# Edits to a minibinder against an RNA polymerase alpha C-terminal domain

The surface covered by the binder was largely helical, with hydrophobic and aromatic side chains among acidic ones and an adjoining C-terminal loop. It belonged to the target, a Pedobacter protein containing an RNA polymerase alpha subunit C-terminal domain. All structures and outcomes here were computed, and none was measured in a laboratory.

Target sequence: MKKDFPEELMHLPLETLKLSPKLKAVAEMHGFFSLADIARLDTQELEKRMGFSLHLIYEYVNFMEENGLGKYVDPA

Starting binder, 82 residues: SERERENLRKRAAFYKNLQDRLDASSSPEERARLEAAKDALEALGKAVDPDIALTPEQVIAYFDRRGLLDEASRAFIRRVFA

In silico complex, binder last:
Amino acid sequence: MKKDFPEELMHLPLETLKLSPKLKAVAEMHGFFSLADIARLDTQELEKRMGFSLHLIYEYVNFMEENGLGKYVDPA
Amino acid sequence: SERERENLRKRAAFYKNLQDRLDASSSPEERARLEAAKDALEALGKAVDPDIALTPEQVIAYFDRRGLLDEASRAFIRRVFA
Repeated sequence: MKKDFPEELMHLPLETLKLSPKLKAVAEMHGFFSLADIARLDTQELEKRMGFSLHLIYEYVNFMEENGLGKYVDPA
Repeated sequence: SERERENLRKRAAFYKNLQDRLDASSSPEERARLEAAKDALEALGKAVDPDIALTPEQVIAYFDRRGLLDEASRAFIRRVFA
């Protein structure tokens, strides 16, 4: 069962977001539809198991912070 | 954890600072230095686990030893990694 994130932005298709083509492509390779899919994994899992390079991790973190969603990055 | 998140946020913020400056620069020498700085920051992030807090002095020394420190980066590091 997916975690519920109340913010609508978390559920929008990644393709509609202002993210780099590389980040969208890597996310698509893993079947990630939205930020909610990405946020279910911590950043170490994204890097070590899902092939997100650190510069993509930094882009993701910056996007989340810029939109007030930083609390969902590596929560607990 | 909250500590890991805060440390990661600082590194990501510096990365964005470097990228924004690279995007705005028309100087080939500055662009090369900023590209190398982005690579060095990524290497630092791989070497130092995010649950380890980096001080401004550590980050400054890291970039200075590699010839990649400029005044804008020094100021940014002091503000963000404080």

The binder's first helix lay across target Tyr58 and Val61, and its second met target Leu54. Each step was compared with the baseline, the best design up to that point.

## Methionine in place of Glu42, valine in place of Lys46

Both original residues, in the second helix, touched target Leu54, and Glu42 also hydrogen-bonded to its backbone. The edited sequence was likely a far poorer binder than the baseline. No reliable pose emerged. Neither new side chain could supply that hydrogen bond, and valine favors helices less than lysine does, so either edit may have contributed.

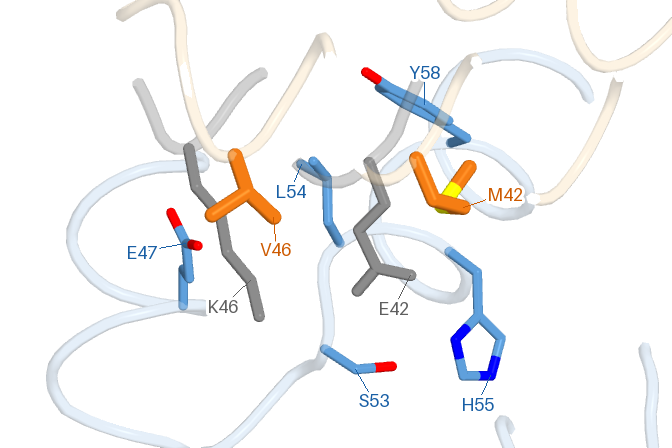
Methionine in place of Glu42 and valine in place of Lys46 near target Leu54 and His55, with old side chains gray, new ones orange and target residues blue. In every panel, a dashed line is a polar contact in that particular model; the text follows the consensus of the predictions, so the two can differ.

## Alanine in place of Arg5, tyrosine in place of Lys16

In the first helix, Arg5 rested on target Lys71 and Val73 and hydrogen-bonded to the Lys71 backbone. Lys16 touched target Asn62 and formed a salt bridge with Glu66. Once both were replaced, the predicted interaction was severely undermined, and the binder's placement became uncertain. Removing positive charges facing an acidic surface was a plausible cause.

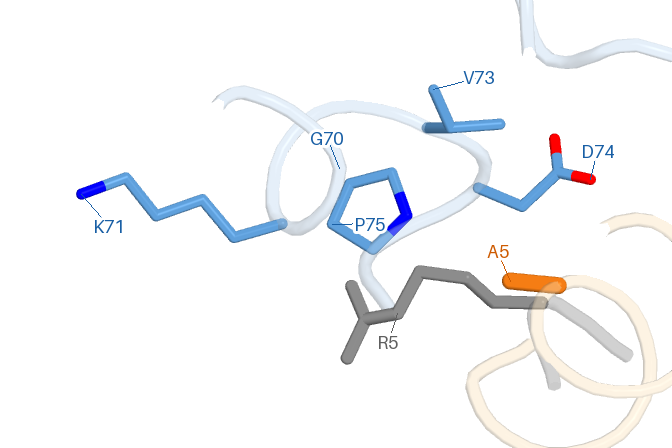
Alanine in place of Arg5, overlaid on the earlier pose beside target Lys71 and Val73.

## Tyrosine in place of Ala12, isoleucine in place of Val59

Ala12, in the first helix, sat against target Tyr58 and Val61, with a backbone hydrogen bond to Asn62. Val59, in the third, had no lasting target contact. This sequence was predicted to bind much more loosely and lacked a dependable pose. A tyrosine ring probably needed more room than the alanine site offered, although isoleucine was not tested separately.

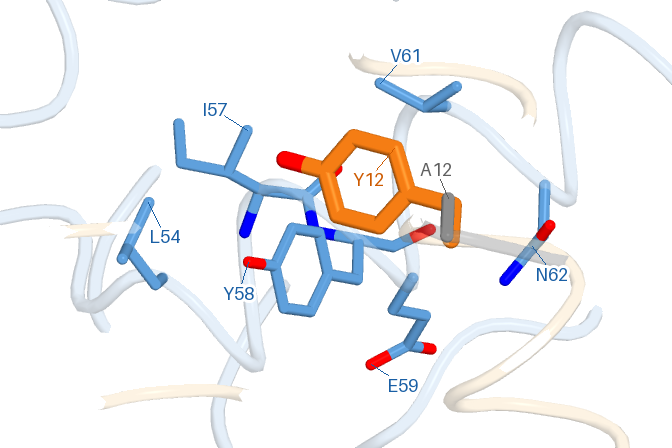
Tyrosine in place of Ala12, overlaid on the earlier pose near target Tyr58, Val61 and Asn62.

## Valine in place of Arg11, phenylalanine in place of Ala12

These first-helix neighbors both leaned on target Tyr58. The edits likely made a much poorer binder, for which no convincing complex formed. Crowding at position 12 was again plausible, as was the loss of arginine's long reach along the tyrosine ring.

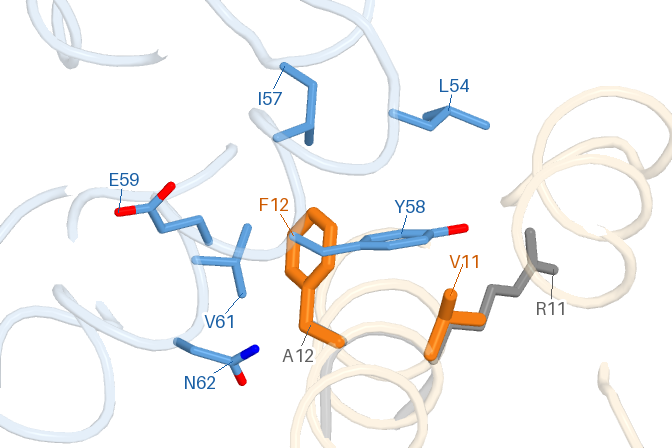
Valine in place of Arg11 and phenylalanine in place of Ala12, overlaid on the earlier pose near target Tyr58 and Val61.

## Phenylalanine in place of both Leu8 and Tyr15

Leu8 nestled among target Thr43, Ile57, Tyr58 and Val61, while Tyr15, two helical turns along, lay against target His55 and Tyr58. With these edits, the modelled interaction was greatly weakened and the pose unresolved. A rigid ring may have fitted badly where leucine had been, or the hydroxyl of Tyr15 may have mattered.

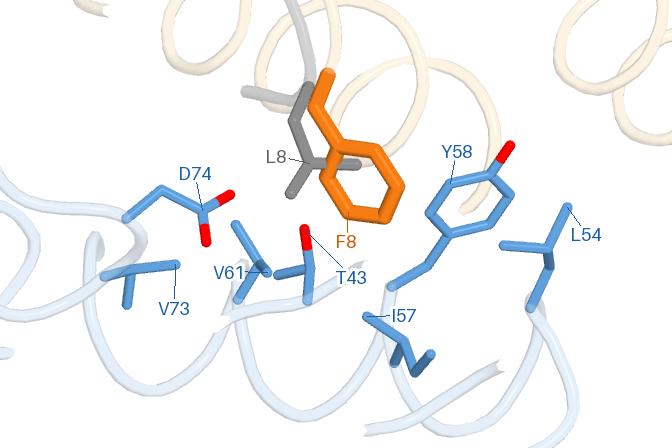
Phenylalanine in place of Leu8 among target Thr43, Ile57, Tyr58 and Val61.

## Glutamine in place of Glu4, phenylalanine in place of Tyr15

Glu4, early in the first helix, only grazed target Gln44, and Tyr15 contacted target His55 and Tyr58. The resulting sequence was predicted to bind more tightly and became the baseline.

Both new residues kept those contacts. In the second helix, Lys38 and Glu42 settled against target His55, with Lys38 adding a backbone hydrogen bond. Arg5 lost touch with target Val73, and Glu42 lost its bond to the target Leu54 backbone. Removing a negative charge near an acidic surface may have helped, but neither edit was isolated. The tolerance of Phe15 suggested that Phe8 had caused the previous setback.

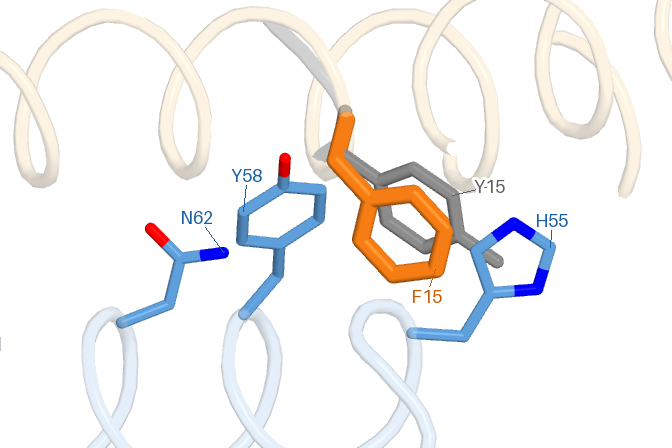
Phenylalanine in place of Tyr15 beside target His55, Tyr58 and Asn62.

## Asparagine in place of Pro50

Pro50, in a binder loop, brushed target Gln44. With asparagine there, the design was likely a poorer binder than the baseline. Asn50 made no persistent target contact, although Arg11 gained a hydrogen bond to target Tyr58. The contacts explained little; proline's rigidity may have steadied the loop.

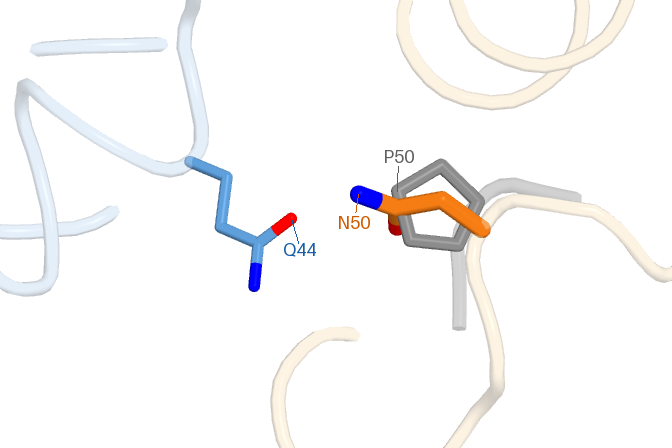
Asparagine in place of Pro50 near target Gln44.

## Leucine in place of Arg11, tryptophan in place of Glu42

Arg11 lay along target Tyr58, and Glu42 against target Leu54 and His55. After both edits, the computed interaction was badly undermined, with no trustworthy pose. As with the earlier replacements at these positions, charged side chains had given way to hydrophobic ones, which perhaps suited these partly polar surroundings less well.

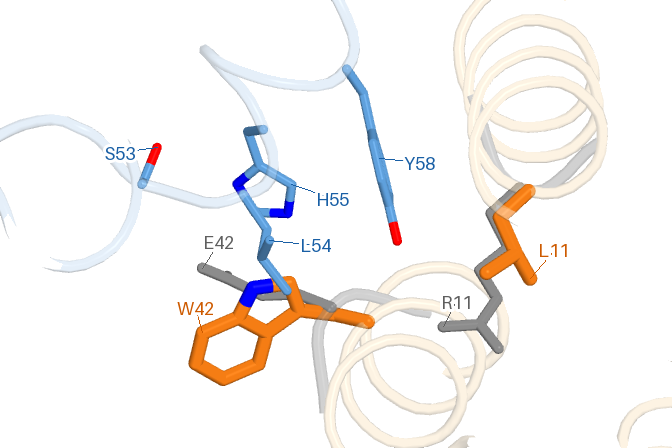
Leucine in place of Arg11 and tryptophan in place of Glu42 near target Leu54, His55 and Tyr58.

## Arginine in place of Gln4, histidine in place of Asn17

Gln4 made only a glancing contact with target Gln44, and Asn17, also in the first helix, had no steady partner on the target. The new sequence was predicted to bind much more tightly, and both edits were carried forward.

Arg4 formed a salt bridge with target Asp74, and Glu42 gained a hydrogen bond to target His55. His17 remained unengaged. A long, positive side chain reaching the acidic loop residue was the likeliest explanation, though the edits were not separated.

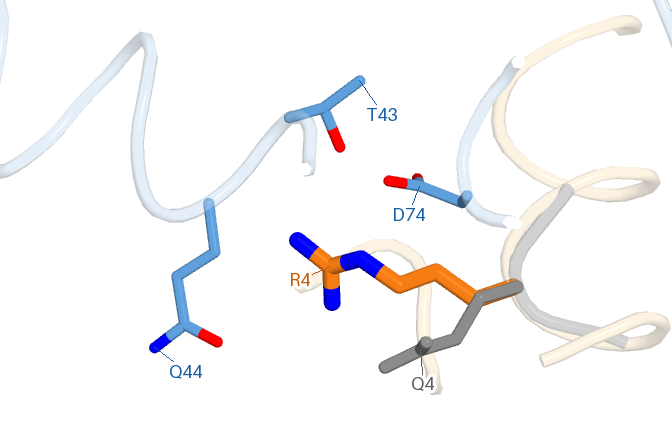
Arginine in place of Gln4 near target Thr43, Gln44 and Asp74.

## Tyrosine in place of Ser1, phenylalanine in place of Ala12

The N-terminal Ser1 shared a backbone-to-backbone hydrogen bond with target Asp74, and Ala12 sat against target Tyr58 and Val61. The variant was likely a far poorer binder and could not be positioned reliably. Since tyrosine could in principle keep a backbone bond, suspicion fell again on the ring at position 12.

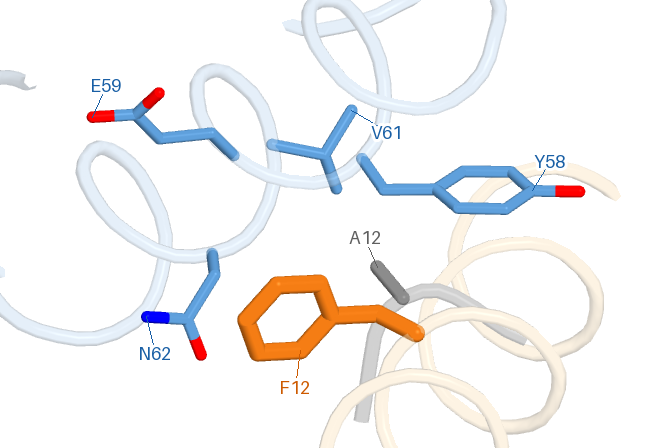
Phenylalanine in place of Ala12 near target Tyr58, Val61 and Asn62.

## Glutamine in place of Arg9, glutamate in place of Lys46

Arg9, in the first helix, rested on target Glu65, while Lys46 lightly touched target Glu47 and Leu54. Once these edits were made, the predicted interaction was sharply weakened.

Gln9 kept its contact with target Glu65 and added a hydrogen bond, but Glu46 brought a negative charge close to target Glu47. Binder Glu42 traded its hydrogen bond with target His55 for one with the Leu54 backbone. Repulsion and the loss of positive charge probably outweighed the new bond.

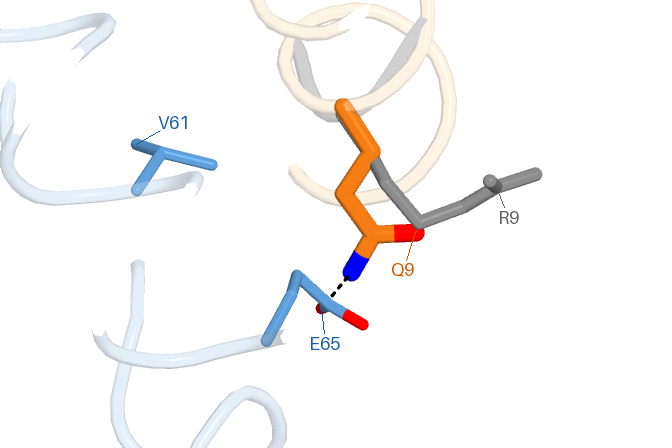
Glutamine in place of Arg9 beside target Val61 and Glu65.

## Glutamate in place of Arg4, serine in place of Ala12

Arg4 held the salt bridge to target Asp74, and Ala12 fitted against target Tyr58 and Val61. This sequence was expected to bind far more loosely, and its pose was uncertain. Glutamate presumably turned attraction into repulsion, while serine put a polar group into a largely hydrophobic site.

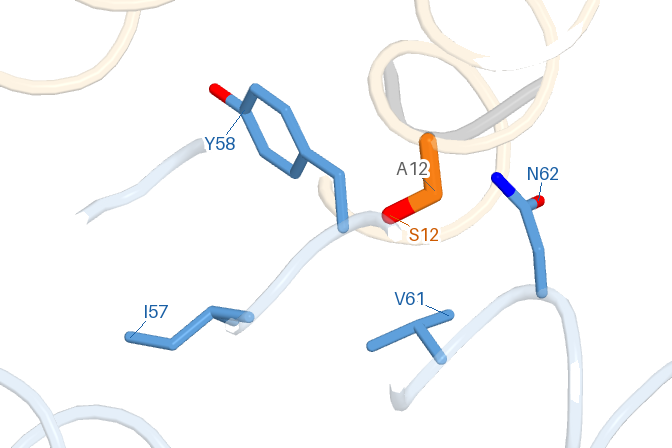
Serine in place of Ala12, overlaid on the earlier pose near target Tyr58, Val61 and Asn62.

## Valine in place of Phe15

Phe15 covered target His55 and Tyr58. Valine there likely gave a much poorer binder, with no well-defined complex. This lone edit showed that position 15 mattered to the prediction. A short, branched side chain probably could not span the target's rings, and it also suits a helix less well.

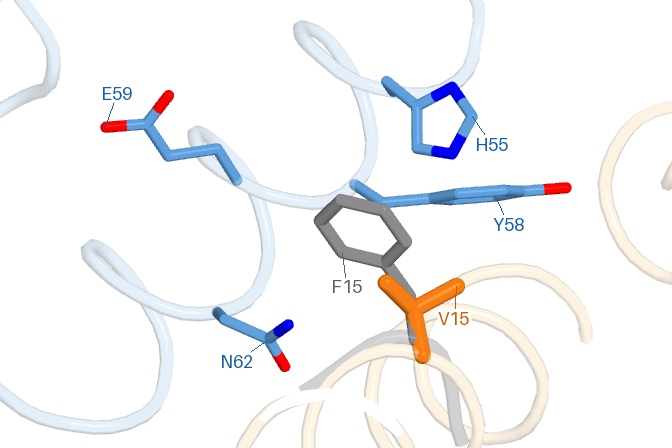
Valine in place of Phe15 near target His55 and Tyr58.

## Glutamine in place of Arg9, methionine in place of Phe15

Arg9 contacted target Glu65, and Phe15 target His55 and Tyr58. With both replaced, the modelled interaction was heavily undermined and no credible pose remained. Gln9 had previously allowed a pose, hinting that flexible methionine was a poor substitute for a flat ring, although the lost charge may also have counted.

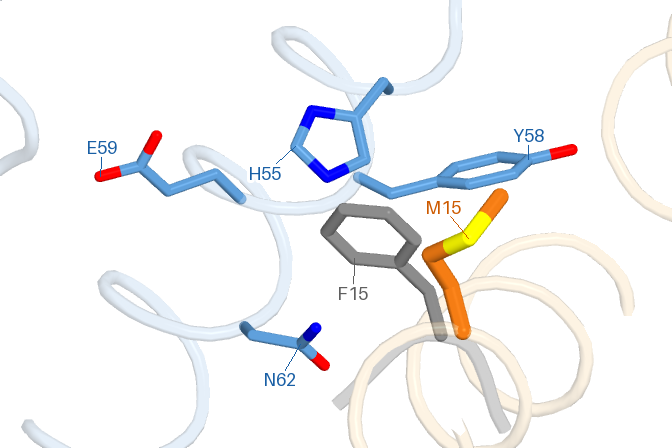
Methionine in place of Phe15 near target His55 and Tyr58.

## Asparagine in place of Arg5, serine in place of Ala12

Arg5 touched target Lys71 and bonded to its backbone, while Ala12 met target Tyr58, Val61 and Asn62. The edited sequence was predicted to bind much more loosely, without a settled placement. Asparagine, like alanine earlier, was probably too short to reach the target loop, and serine may have added a cost.

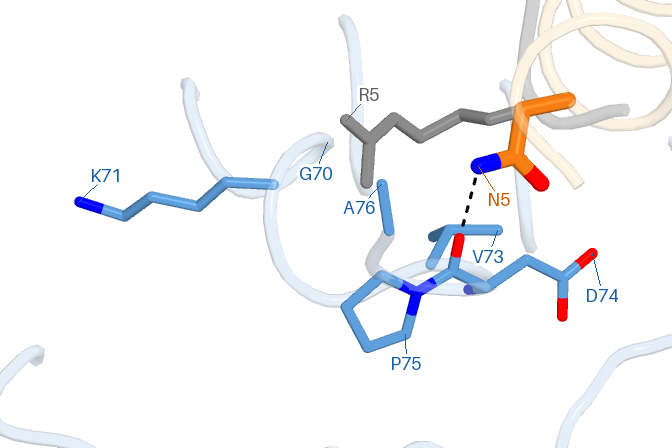
Asparagine in place of Arg5, overlaid on the earlier pose near target Lys71, Val73 and Asp74.

## Histidine in place of Arg4, serine in place of Ala12

Arg4 paired with target Asp74, and Ala12 abutted target Tyr58 and Val61. These edits likely produced a far poorer binder.

Ser12 kept alanine's contacts, so it could evidently fit. His4 touched and hydrogen-bonded to target Asp74, but the salt bridge was gone, as were the hydrogen bonds from Ser1 to target Asp74 and from Glu42 to target His55. Mostly neutral histidine may have anchored the loop less well, though serine's share remained unknown.

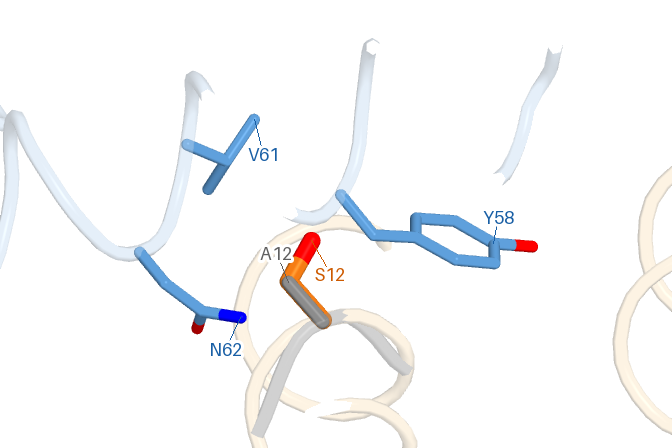
Serine in place of Ala12 beside target Tyr58, Val61 and Asn62.

## Glutamate in place of Arg65

Binder Arg65, in the third helix, had no regular contact with the target. Once glutamate replaced it, the predicted interaction was strengthened, and this design became the baseline. The new residue also stayed clear of the target, and Glu42 lost its hydrogen bond to target His55. The contacts did not explain the gain; an effect on the binder's own fold was possible.

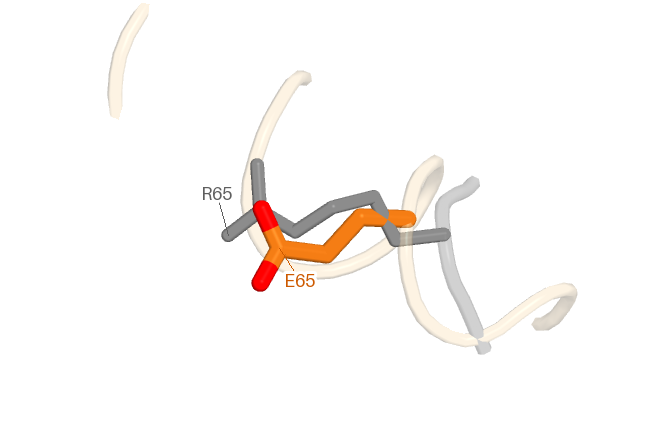
Glutamate in place of binder Arg65, with no target residue close enough to be drawn.

## Valine in place of Arg11, arginine in place of Lys38

Arg11 lay on target Tyr58, and Lys38 on target His55, with a backbone hydrogen bond to it. The sequence containing both edits was predicted to bind far more loosely.

Val11 still touched target Tyr58, but Arg38 only skimmed His55. Also lost were Ser1's bond to target Asp74, Lys16's salt bridge to target Glu66 and Leu41's contact with target Tyr58, while Lys46 gained packing against target Leu54. Such scattered changes suggested that the whole binder had shifted, through either edit or both.

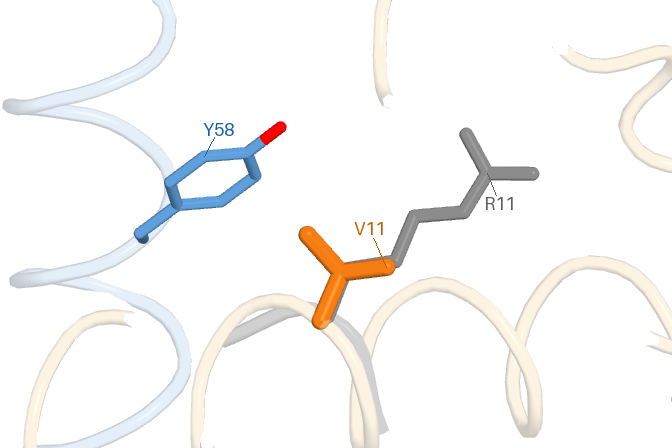
Valine in place of Arg11 beside target Tyr58.

## The final design and what the target favored

The best design carried arginine in place of Glu4, phenylalanine in place of Tyr15, histidine in place of Asn17 and glutamate in place of Arg65. It was predicted to bind far better than the starting design, through a confidently modelled interface.

Final sequence: SERRRENLRKRAAFFKHLQDRLDASSSPEERARLEAAKDALEALGKAVDPDIALTPEQVIAYFDERGLLDEASRAFIRRVFA

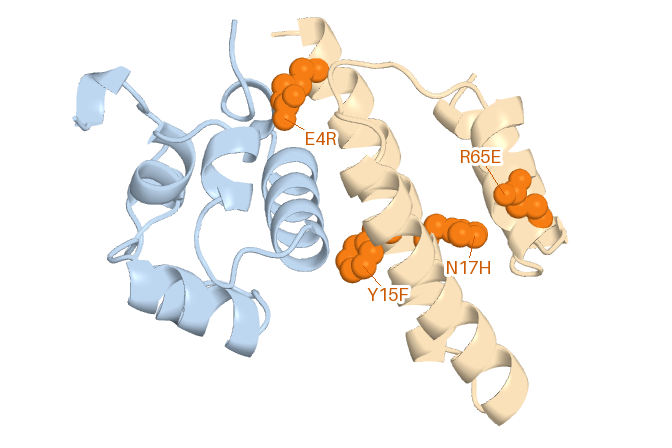
The final complex, with the target pale blue, the binder pale orange and side chains that differ from the start as orange spheres.

The predictions favored a close-fitting core around target Tyr58 and Val61: leucine at binder position 8, small alanine at 12 and an aromatic ring at 15 that also reached target His55. Binder Arg11 and Leu41 flanked Tyr58, while Lys38 and Glu42 covered the target's His55 and Leu54 edge.

Around this core, they favored long, positive side chains: binder Arg4 at target Asp74, Arg5 at the Lys71 backbone, Arg9 at Glu65 and Lys16 at Glu66. Designs fared poorly with rings at binder positions 8 or 12, serine at 12, nonaromatic residues at 15, hydrophobic residues at 11 or 42, or negative charge facing target Glu47 or Asp74. Most of these preferences were inferred from paired edits; only valine at 15 and asparagine in place of the loop's Pro50 were disfavored in isolation.